The target is a 3D domain-containing protein from Listeria: MQVNTEKINKTRDIKKSENSAENDWQTGEFTAYYPANNALQGGTVTAKGDNLCDSLYYHGYQIVAAPPEIPFDTILEIEVDGQVIKAIVRDRGGAIKGNKFDIAMSNKANAYEFGRKNGRWRIVE

The starting antibody Fv, numbered sequentially along each chain: VH: QVQLQQSGTELMRPGASVKISCKAFGYDFTRRSINWMKQRPGQGLDWIGYIIPKYGVATNNRKFKGKATLTVDRSSSTAYMELSSLTSEDSAVYYCARLKLLTRYFDYWGQGTLVTVSA VL: DIVLTQSPTYLAVSLGQRATISCRASESVSEGDYHFMHWYQQKPGQPPKLLIYRASNLQSGIPARFSGSGSRTDFTLTINPVETDDVATYYCQQGYTNPLTFGSGTKLEIK

Folding the sequences together gives this model.
């Protein structure tokens, strides 16, 4: 009777994400990361080759890591702590899935002070 | 009904500049980027870049840096592309198009604007 | 930049037969099962018309004889059966990363 419930649920989740991202603000969870001098897994360079030691910005947009269903170079607005961040997807992370995003920051202290926050996001481009 | 309406054919001389328009109808102009493509006769498509109307900020393919300047007039829901220092290489049909968010294909296209540059 | 190489450049197919057009990307345009590859049809004097999005999804209003498949770097557009209305140029386009790029095109003719 319940043939392939997993496939049905997956298809529904994909459609929901696409429709929500196009039409309105969505809730999300936001953390921060930073470049490290001796990063074990390439912590100074984004998935698209940006050197975070040189700049946290790409074309004037703050670099973020985003879930894989959001393509690189997508422009986002992120609202956290009453501030709107204009962001661009340049990076990925193993824990960055679903509605989680990781915001590039200059150093460990800034990333730690940001912590983990709930906020809103939407796609602009 | 979403529609992008472009300005008409331009017959130009080398060295001149031309500004072509793309007026948007049927959606919130500030919520989607307007992208521009170049197509030379009998050839494929080159992505020129996009402009985000809400910000008034453009990003060009480096291939067109210094050639194409993208602007918007939010009050008239119109995007513009200005081509400078025209040469015969700029003779093409130019399209504006709206990008589908997330999936990033072009869901609505203008009808195209032919620019002909002749000596 | 992600280069999209289409083959063949020219394709002549008998009416009623199958046409197969391939698009190869120089880098993957997929994240898991999300494929940022799209297909367009263009007739002279008209803008491109979307046929297939995300590799295999048929756009509303497009005949079911058009289909798409593929992942990562290798994608295929299939037209079966080919009809006279299908005489056109076909383009793939990747939406994965900037600059957005199009394939070089495949011109379909009836032989």

Nothing here is measured: the structures are computed, and every effect on binding reflects how a structure prediction model rates the interface.

## Variant 1: VH 33

VH Ser33 to Ile is predicted to be very harmful. The serine hydrogen bonds to target Glu125, which an isoleucine side chain cannot do. That loss may matter in this background, but the model cannot place the variant reliably. The parent sequence stays.

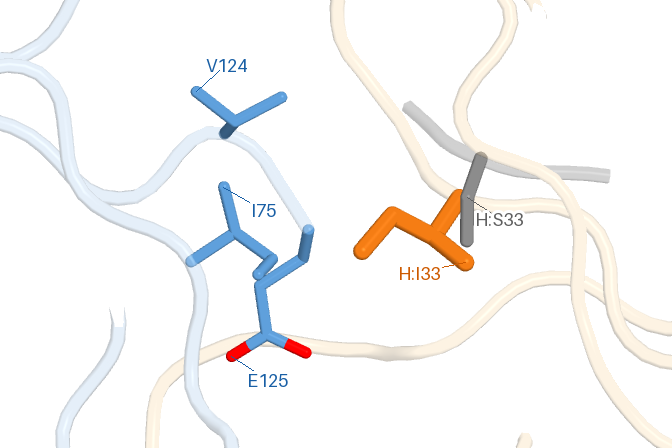
VH Ser33 to Ile near target Ile75, Val124 and Glu125, with the old side chain gray, the new one orange and the target blue. Only one of the repeated predictions is pictured each time, with dashes for its possible hydrogen bonds; the description keeps to bonds found in a majority of the models.

## Variant 2: VH 57

VH Val57 to Met leaves predicted affinity about level and is not kept. Valine only grazes target Tyr61, while the longer methionine lies against Gly60 and Tyr61. VH Arg31 and Thr59 also gain contacts, but VH Tyr55 loses target Val124, so the changes may cancel.

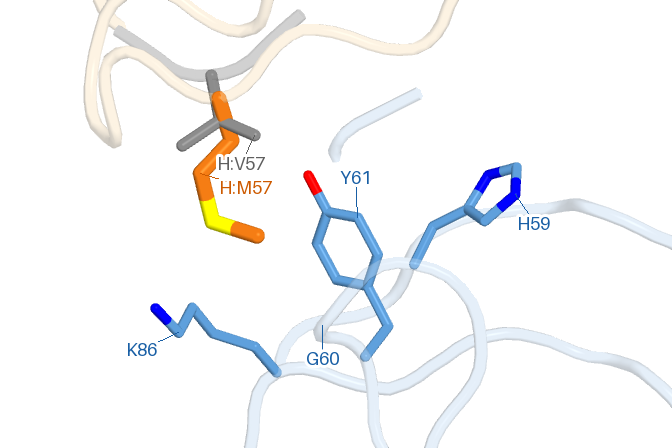
VH Val57 to Met beside target His59, Gly60 and Tyr61.

## Variant 3: VH 50 and 102, VL 54

With VH Tyr50 to Asp, VH Leu102 to Tyr and VL Arg54 to Phe, predicted affinity falls sharply. In the parent sequence, Tyr50 rests on target Glu125, Leu102 touches target Glu18, Ile70 and Ile123, and Arg54 pairs with Glu18. No dependable pose emerges, but adding an acid and removing a base plausibly suits this acidic surface poorly.

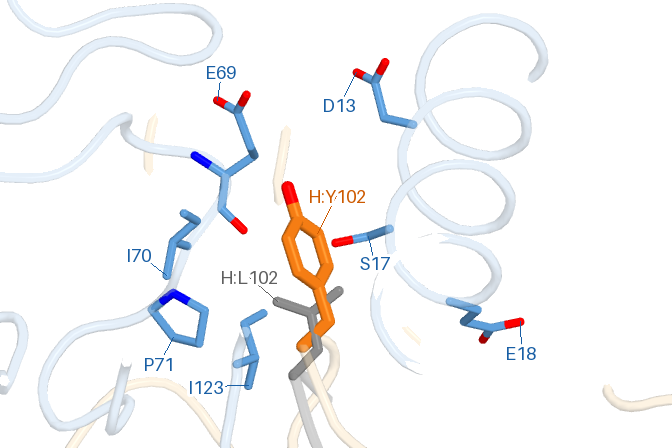
VH Leu102 to Tyr among target Glu18, Ile70, Pro71 and Ile123.

## Variant 4: VH 33, 101 and 102

Combining VH Ser33 to Ile, Leu101 to Lys and Leu102 to Gly is expected to enhance affinity. The binder shifts, and Ile33 settles against target Val124 and Glu125, with a main-chain hydrogen bond to the latter. Lys101 trades leucine's packing on target Glu22 and Ile123 for a salt bridge to Asp24, while Gly102 gives up nearly all contact.

Ile33 alone scores far below the start, so its effect appears to depend on the CDR-H3 changes, perhaps because a smaller, more flexible residue at 102 permits the shift. All three mutations enter the parent sequence.

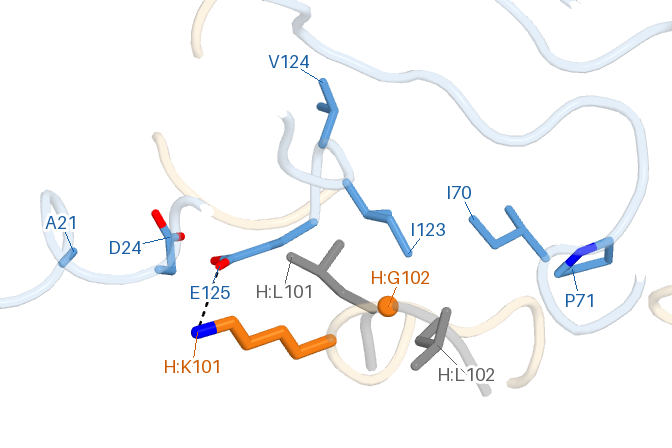
VH Leu101 to Lys and Leu102 to Gly near target Asp24, Ile123 and Glu125.

## Variant 5: VH 99, VL 96

VH Leu99 to Lys plus VL Tyr96 to Met is much less likely to bind, by the model. Leu99 sits at the edge of target Glu125, and Tyr96 lies on target Phe72, sharing a backbone hydrogen bond. Lost aromatic packing or a partly buried charge could be responsible, but the new pose is too uncertain to tell.

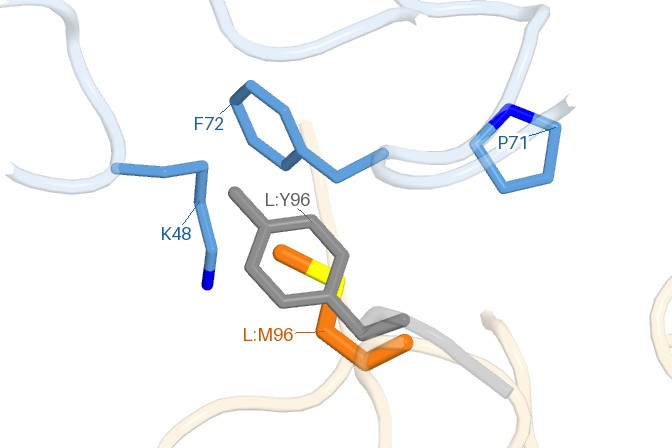
VL Tyr96 to Met with target Lys48, Pro71 and Phe72.

## Variant 6: VH 59 and 102

VH Thr59 to Tyr with VH Gly102 to Pro scores far below the parent sequence. The original residues only brush target His59 and Ile123, respectively, so lost contacts explain little, and the variant has no trustworthy pose. Proline may restrict the loop, or tyrosine may be too bulky.

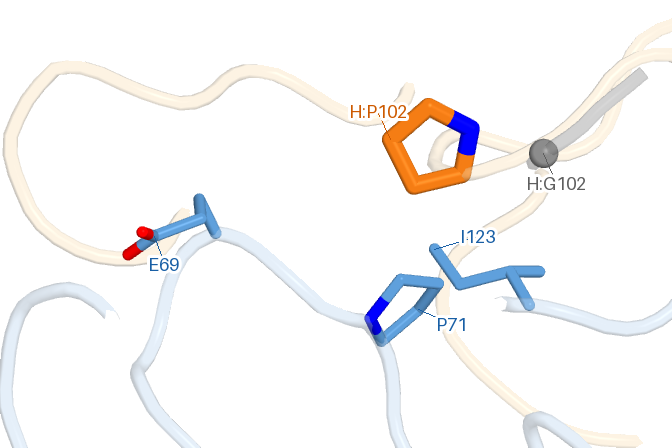
VH Gly102 to Pro near target Glu69, Pro71 and Ile123.

## Variant 7: VL 31, 34 and 96

Together, VL Glu31 to Ala, Tyr34 to Phe and Tyr96 to His are expected to reduce affinity greatly. The original residues cover target Pro68, Glu69 and Phe72, and Glu31 forms a salt bridge with target Arg92. Alanine cannot keep that bridge, which makes it a suspect, though the new contacts are unresolved.

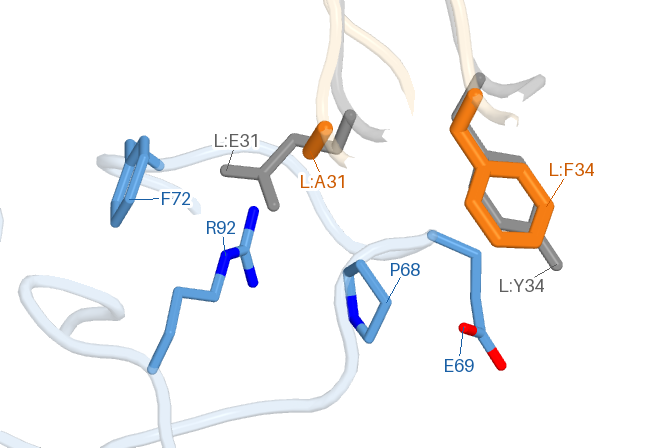
VL Tyr34 to Phe and Glu31 to Ala facing target Pro68, Glu69, Phe72 and Arg92.

## Variant 8: VH 59 and 102

When VH Thr59 and VH Gly102 both change to Lys, predicted affinity drops steeply. Again only faint contacts with target His59 and Ile123 are at stake, and the model settles on no clear pose. Extra positive charge is apparently not enough, even against a site rich in acids.

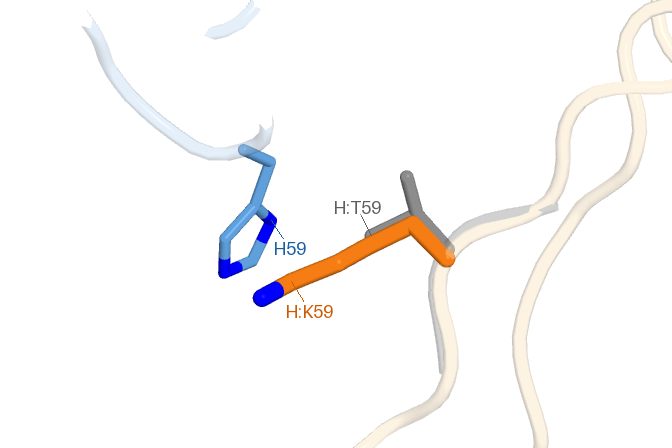
VH Thr59 to Lys beside target His59, with the variant laid onto the parent's pose.

## Variant 9: VH 57

VH Val57 to Met, now in the updated parent sequence, is predicted to be harmless but no help. Methionine again turns a glancing contact with target Tyr61 into packing on Gly60 and Tyr61. More contact here seems to add little in either background, and valine stays.

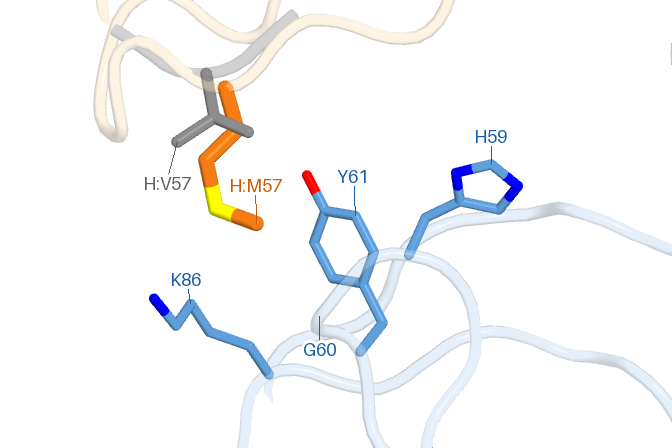
VH Val57 to Met with target His59, Gly60, Tyr61 and Lys86.

## Variant 10: VH 28, VL 36

VH Asp28 to Ile with VL Phe36 to Trp scores above the parent sequence, and both are carried forward. Asp28 is marginally in reach of target Glu18, whereas Ile28 makes no consistent contact. Trp36 covers target Glu69 and Pro71, as phenylalanine does. VL Glu31 gains packing on target Phe72, while VL Tyr96 loses its backbone bond there. The larger ring or the removal of an acid could account for the gain.

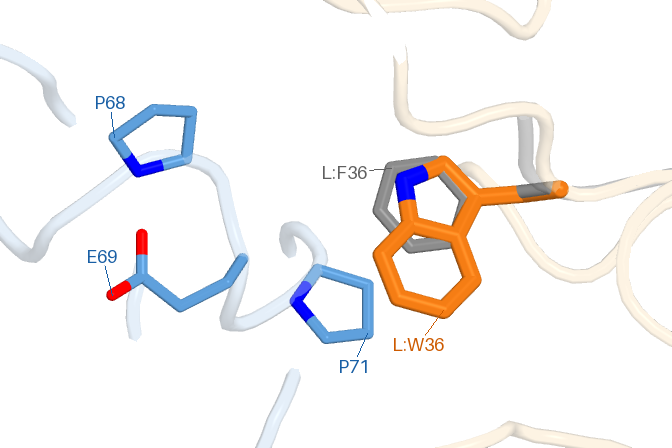
VL Phe36 to Trp against target Pro68, Glu69 and Pro71.

## Variant 11: VH 31, VL 96

VH Arg31 to Asp and VL Tyr96 to Lys are jointly predicted to be harmful. Arginine's salt bridge to target Asp24 disappears, and Asp31 only skims target Val124. Lys96 hardly reaches target Phe72, where tyrosine packs, and VH Arg104 loses its packing on target Asp73. Either mutation could contribute.

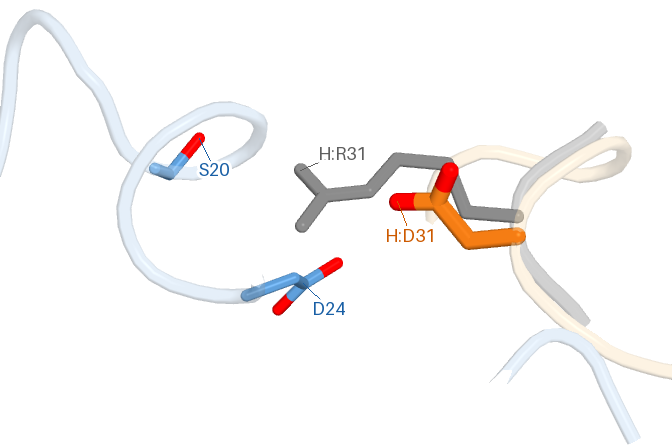
VH Arg31 to Asp near target Ser20 and Asp24.

## Variant 12: VH 52

With VH Ile52 to Met alone, predicted affinity rises sharply. Isoleucine contacts target Tyr61 and Ile75, while the longer, unbranched methionine reaches Val124. VH Ile33 now packs against target Ile75 and pairs its backbone with Val124, and VH Arg32 hydrogen bonds to the backbone of target Glu125.

This closer fit of CDR-H1 along the target's C-terminal end probably outweighs the packing lost between VH Lys101 and target Glu125, and between VL Trp36 and target Glu69. Met52 joins the parent sequence.

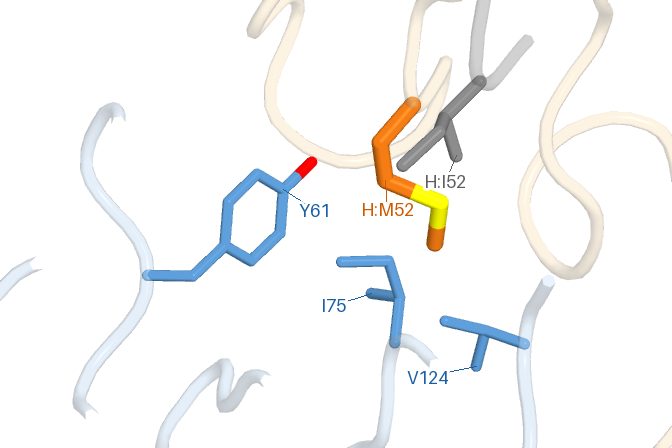
VH Ile52 to Met among target Tyr61, Ile75 and Val124.

## Variant 13: VH 52 and 54

VH Met52 to Thr with VH Lys54 to Gly is expected to reduce affinity substantially. Threonine hydrogen bonds to target Tyr61 instead of covering Val124, and the backbone pairing of VH Ile33 with Val124 disappears. Glycine also gives up lysine's salt bridge to target Glu77, so the cost cannot be pinned on one position.

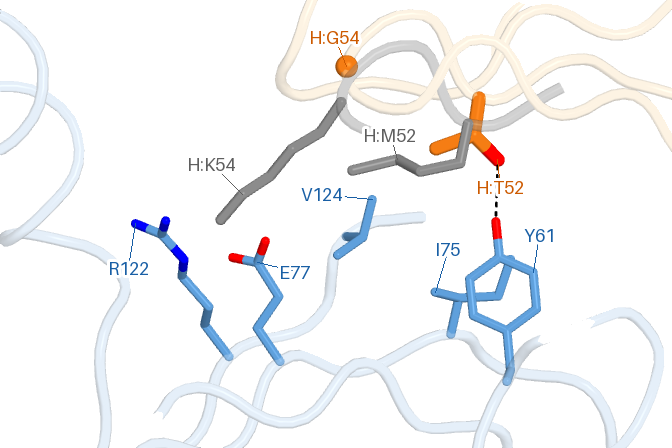
VH Met52 to Thr and Lys54 to Gly with target Tyr61, Glu77 and Val124.

## Variant 14: VL 97

VL Thr97 to Asn makes the Fv less likely to bind, by the model. Threonine hydrogen bonds to target Lys48 and Asp73, but asparagine keeps only Lys48, and VH Tyr55 loses packing on target Glu77. The compact hydroxyl, able to both donate and accept, seems better placed to serve both partners.

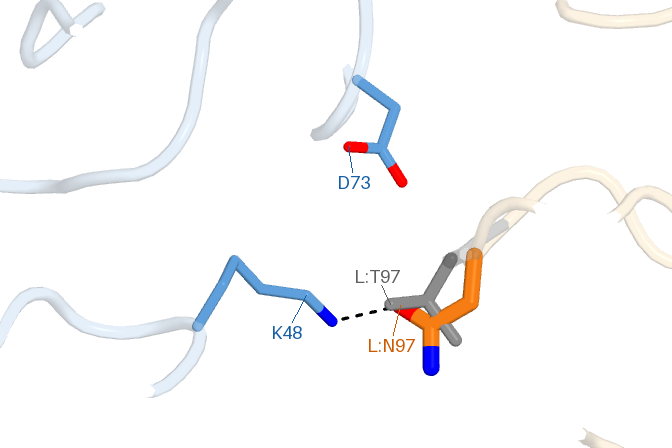
VL Thr97 to Asn beside target Lys48 and Asp73.

## Variant 15: VH 31, VL 98

VH Arg31 to Tyr plus VL Asn98 to Lys scores far below the parent sequence. Tyr31 exchanges the bridge to target Asp24 for packing on Ala21 and Glu22. Lys98 leaves target Asp73 to pair with Glu125. The pose shifts, and VH Arg32 and Ile33 lose their bonds to the target backbone, which the new contacts apparently cannot offset.

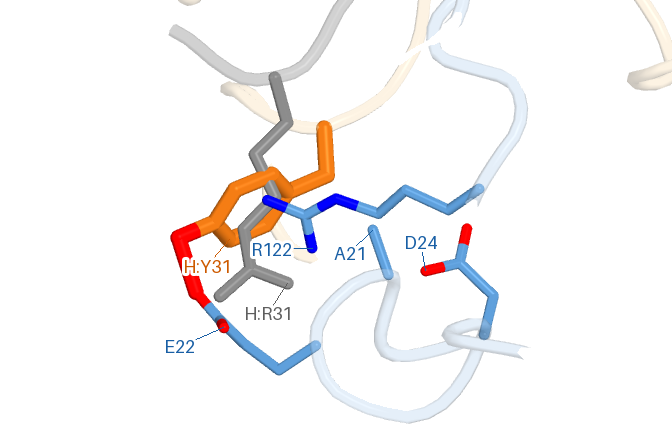
VH Arg31 to Tyr near target Ala21, Glu22, Asp24 and Arg122.

## Variant 16: VH 31, VL 31

Pairing VH Arg31 to Tyr with VL Glu31 to Thr is predicted to be strongly harmful. The tyrosine makes only slight contact with target Ala21, Arg122 and Val124, and the threonine rests on target Pro68 rather than Phe72. The salt bridges to target Asp24 and Arg92 from these positions are gone, a likely cause.

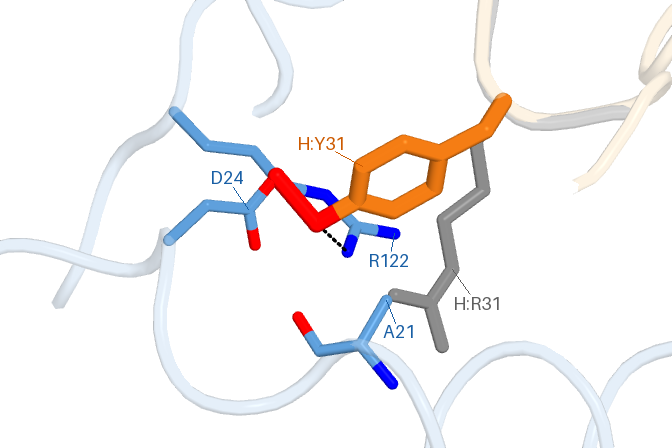
VH Arg31 to Tyr near target Ala21, Asp24 and Arg122, with the old binder laid onto the new pose.

## Variant 17: VH 31 and 104, VL 34

After VH Arg31 to Lys, VH Arg104 to Val and VL Tyr34 to Phe, predicted affinity falls a long way. The changes at Arg31, which pairs with target Asp24, and Tyr34, which covers target Pro68 and Glu69, are conservative. Arg104, however, lies on target Pro71, bonds to the Asp73 backbone and bridges to Glu125, a network valine cannot reproduce. It is the likeliest cause, though no reliable pose confirms this.

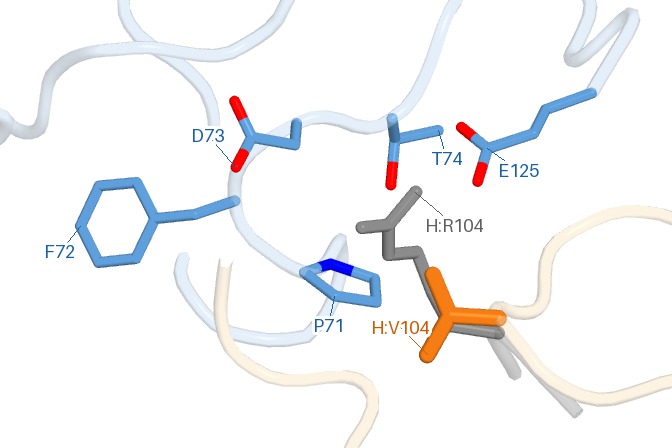
VH Arg104 to Val near target Pro71, Asp73 and Glu125, with the variant laid onto the parent's pose.

## What the target wants

The best design is variant 12, which scores far above the start and has a confidently modelled interface. It carries VH Asp28 to Ile, Ser33 to Ile, Ile52 to Met, Leu101 to Lys and Leu102 to Gly, plus VL Phe36 to Trp.

Its sequence: VH: QVQLQQSGTELMRPGASVKISCKAFGYIFTRRIINWMKQRPGQGLDWIGYIMPKYGVATNNRKFKGKATLTVDRSSSTAYMELSSLTSEDSAVYYCARLKKGTRYFDYWGQGTLVTVSA VL: DIVLTQSPTYLAVSLGQRATISCRASESVSEGDYHWMHWYQQKPGQPPKLLIYRASNLQSGIPARFSGSGSRTDFTLTINPVETDDVATYYCQQGYTNPLTFGSGTKLEIK

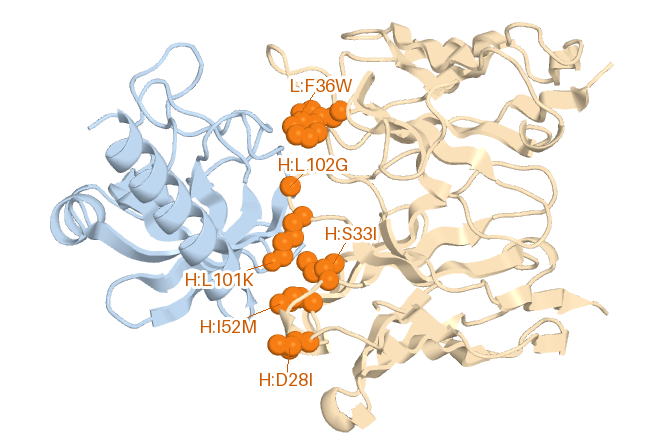
The final complex, with the target pale blue, the binder pale orange and the mutated side chains as orange spheres.

The predictions favor a hydrophobic grip on target Ile75 and Val124, backed by hydrogen bonds to the backbone of Val124 and Glu125. Methionine at VH 52 has the clearest support. Isoleucine at VH 33 is favored only alongside Lys101 and Gly102, and the evidence for keeping that glycine comes from combined mutations.

Around this core, the model prefers matched charges: VH Arg31 and Lys101 at target Asp24, VH Lys54 at Glu77, VH Arg104 at Glu125, and VL Glu31 at Arg92. Aromatic rings at VL 34, 36 and 96 cover the target stretch from Pro68 to Phe72, while small polar residues at VL 97 and 98 hold target Asp73. Among these, only VL Thr97 is tested on its own.

The predictions argue against trading those salt bridges for loose packing, adding lysines indiscriminately, or disturbing the backbone pairing of CDR-H1. Lengthening VH 57 to methionine adds contact without any expected gain in affinity.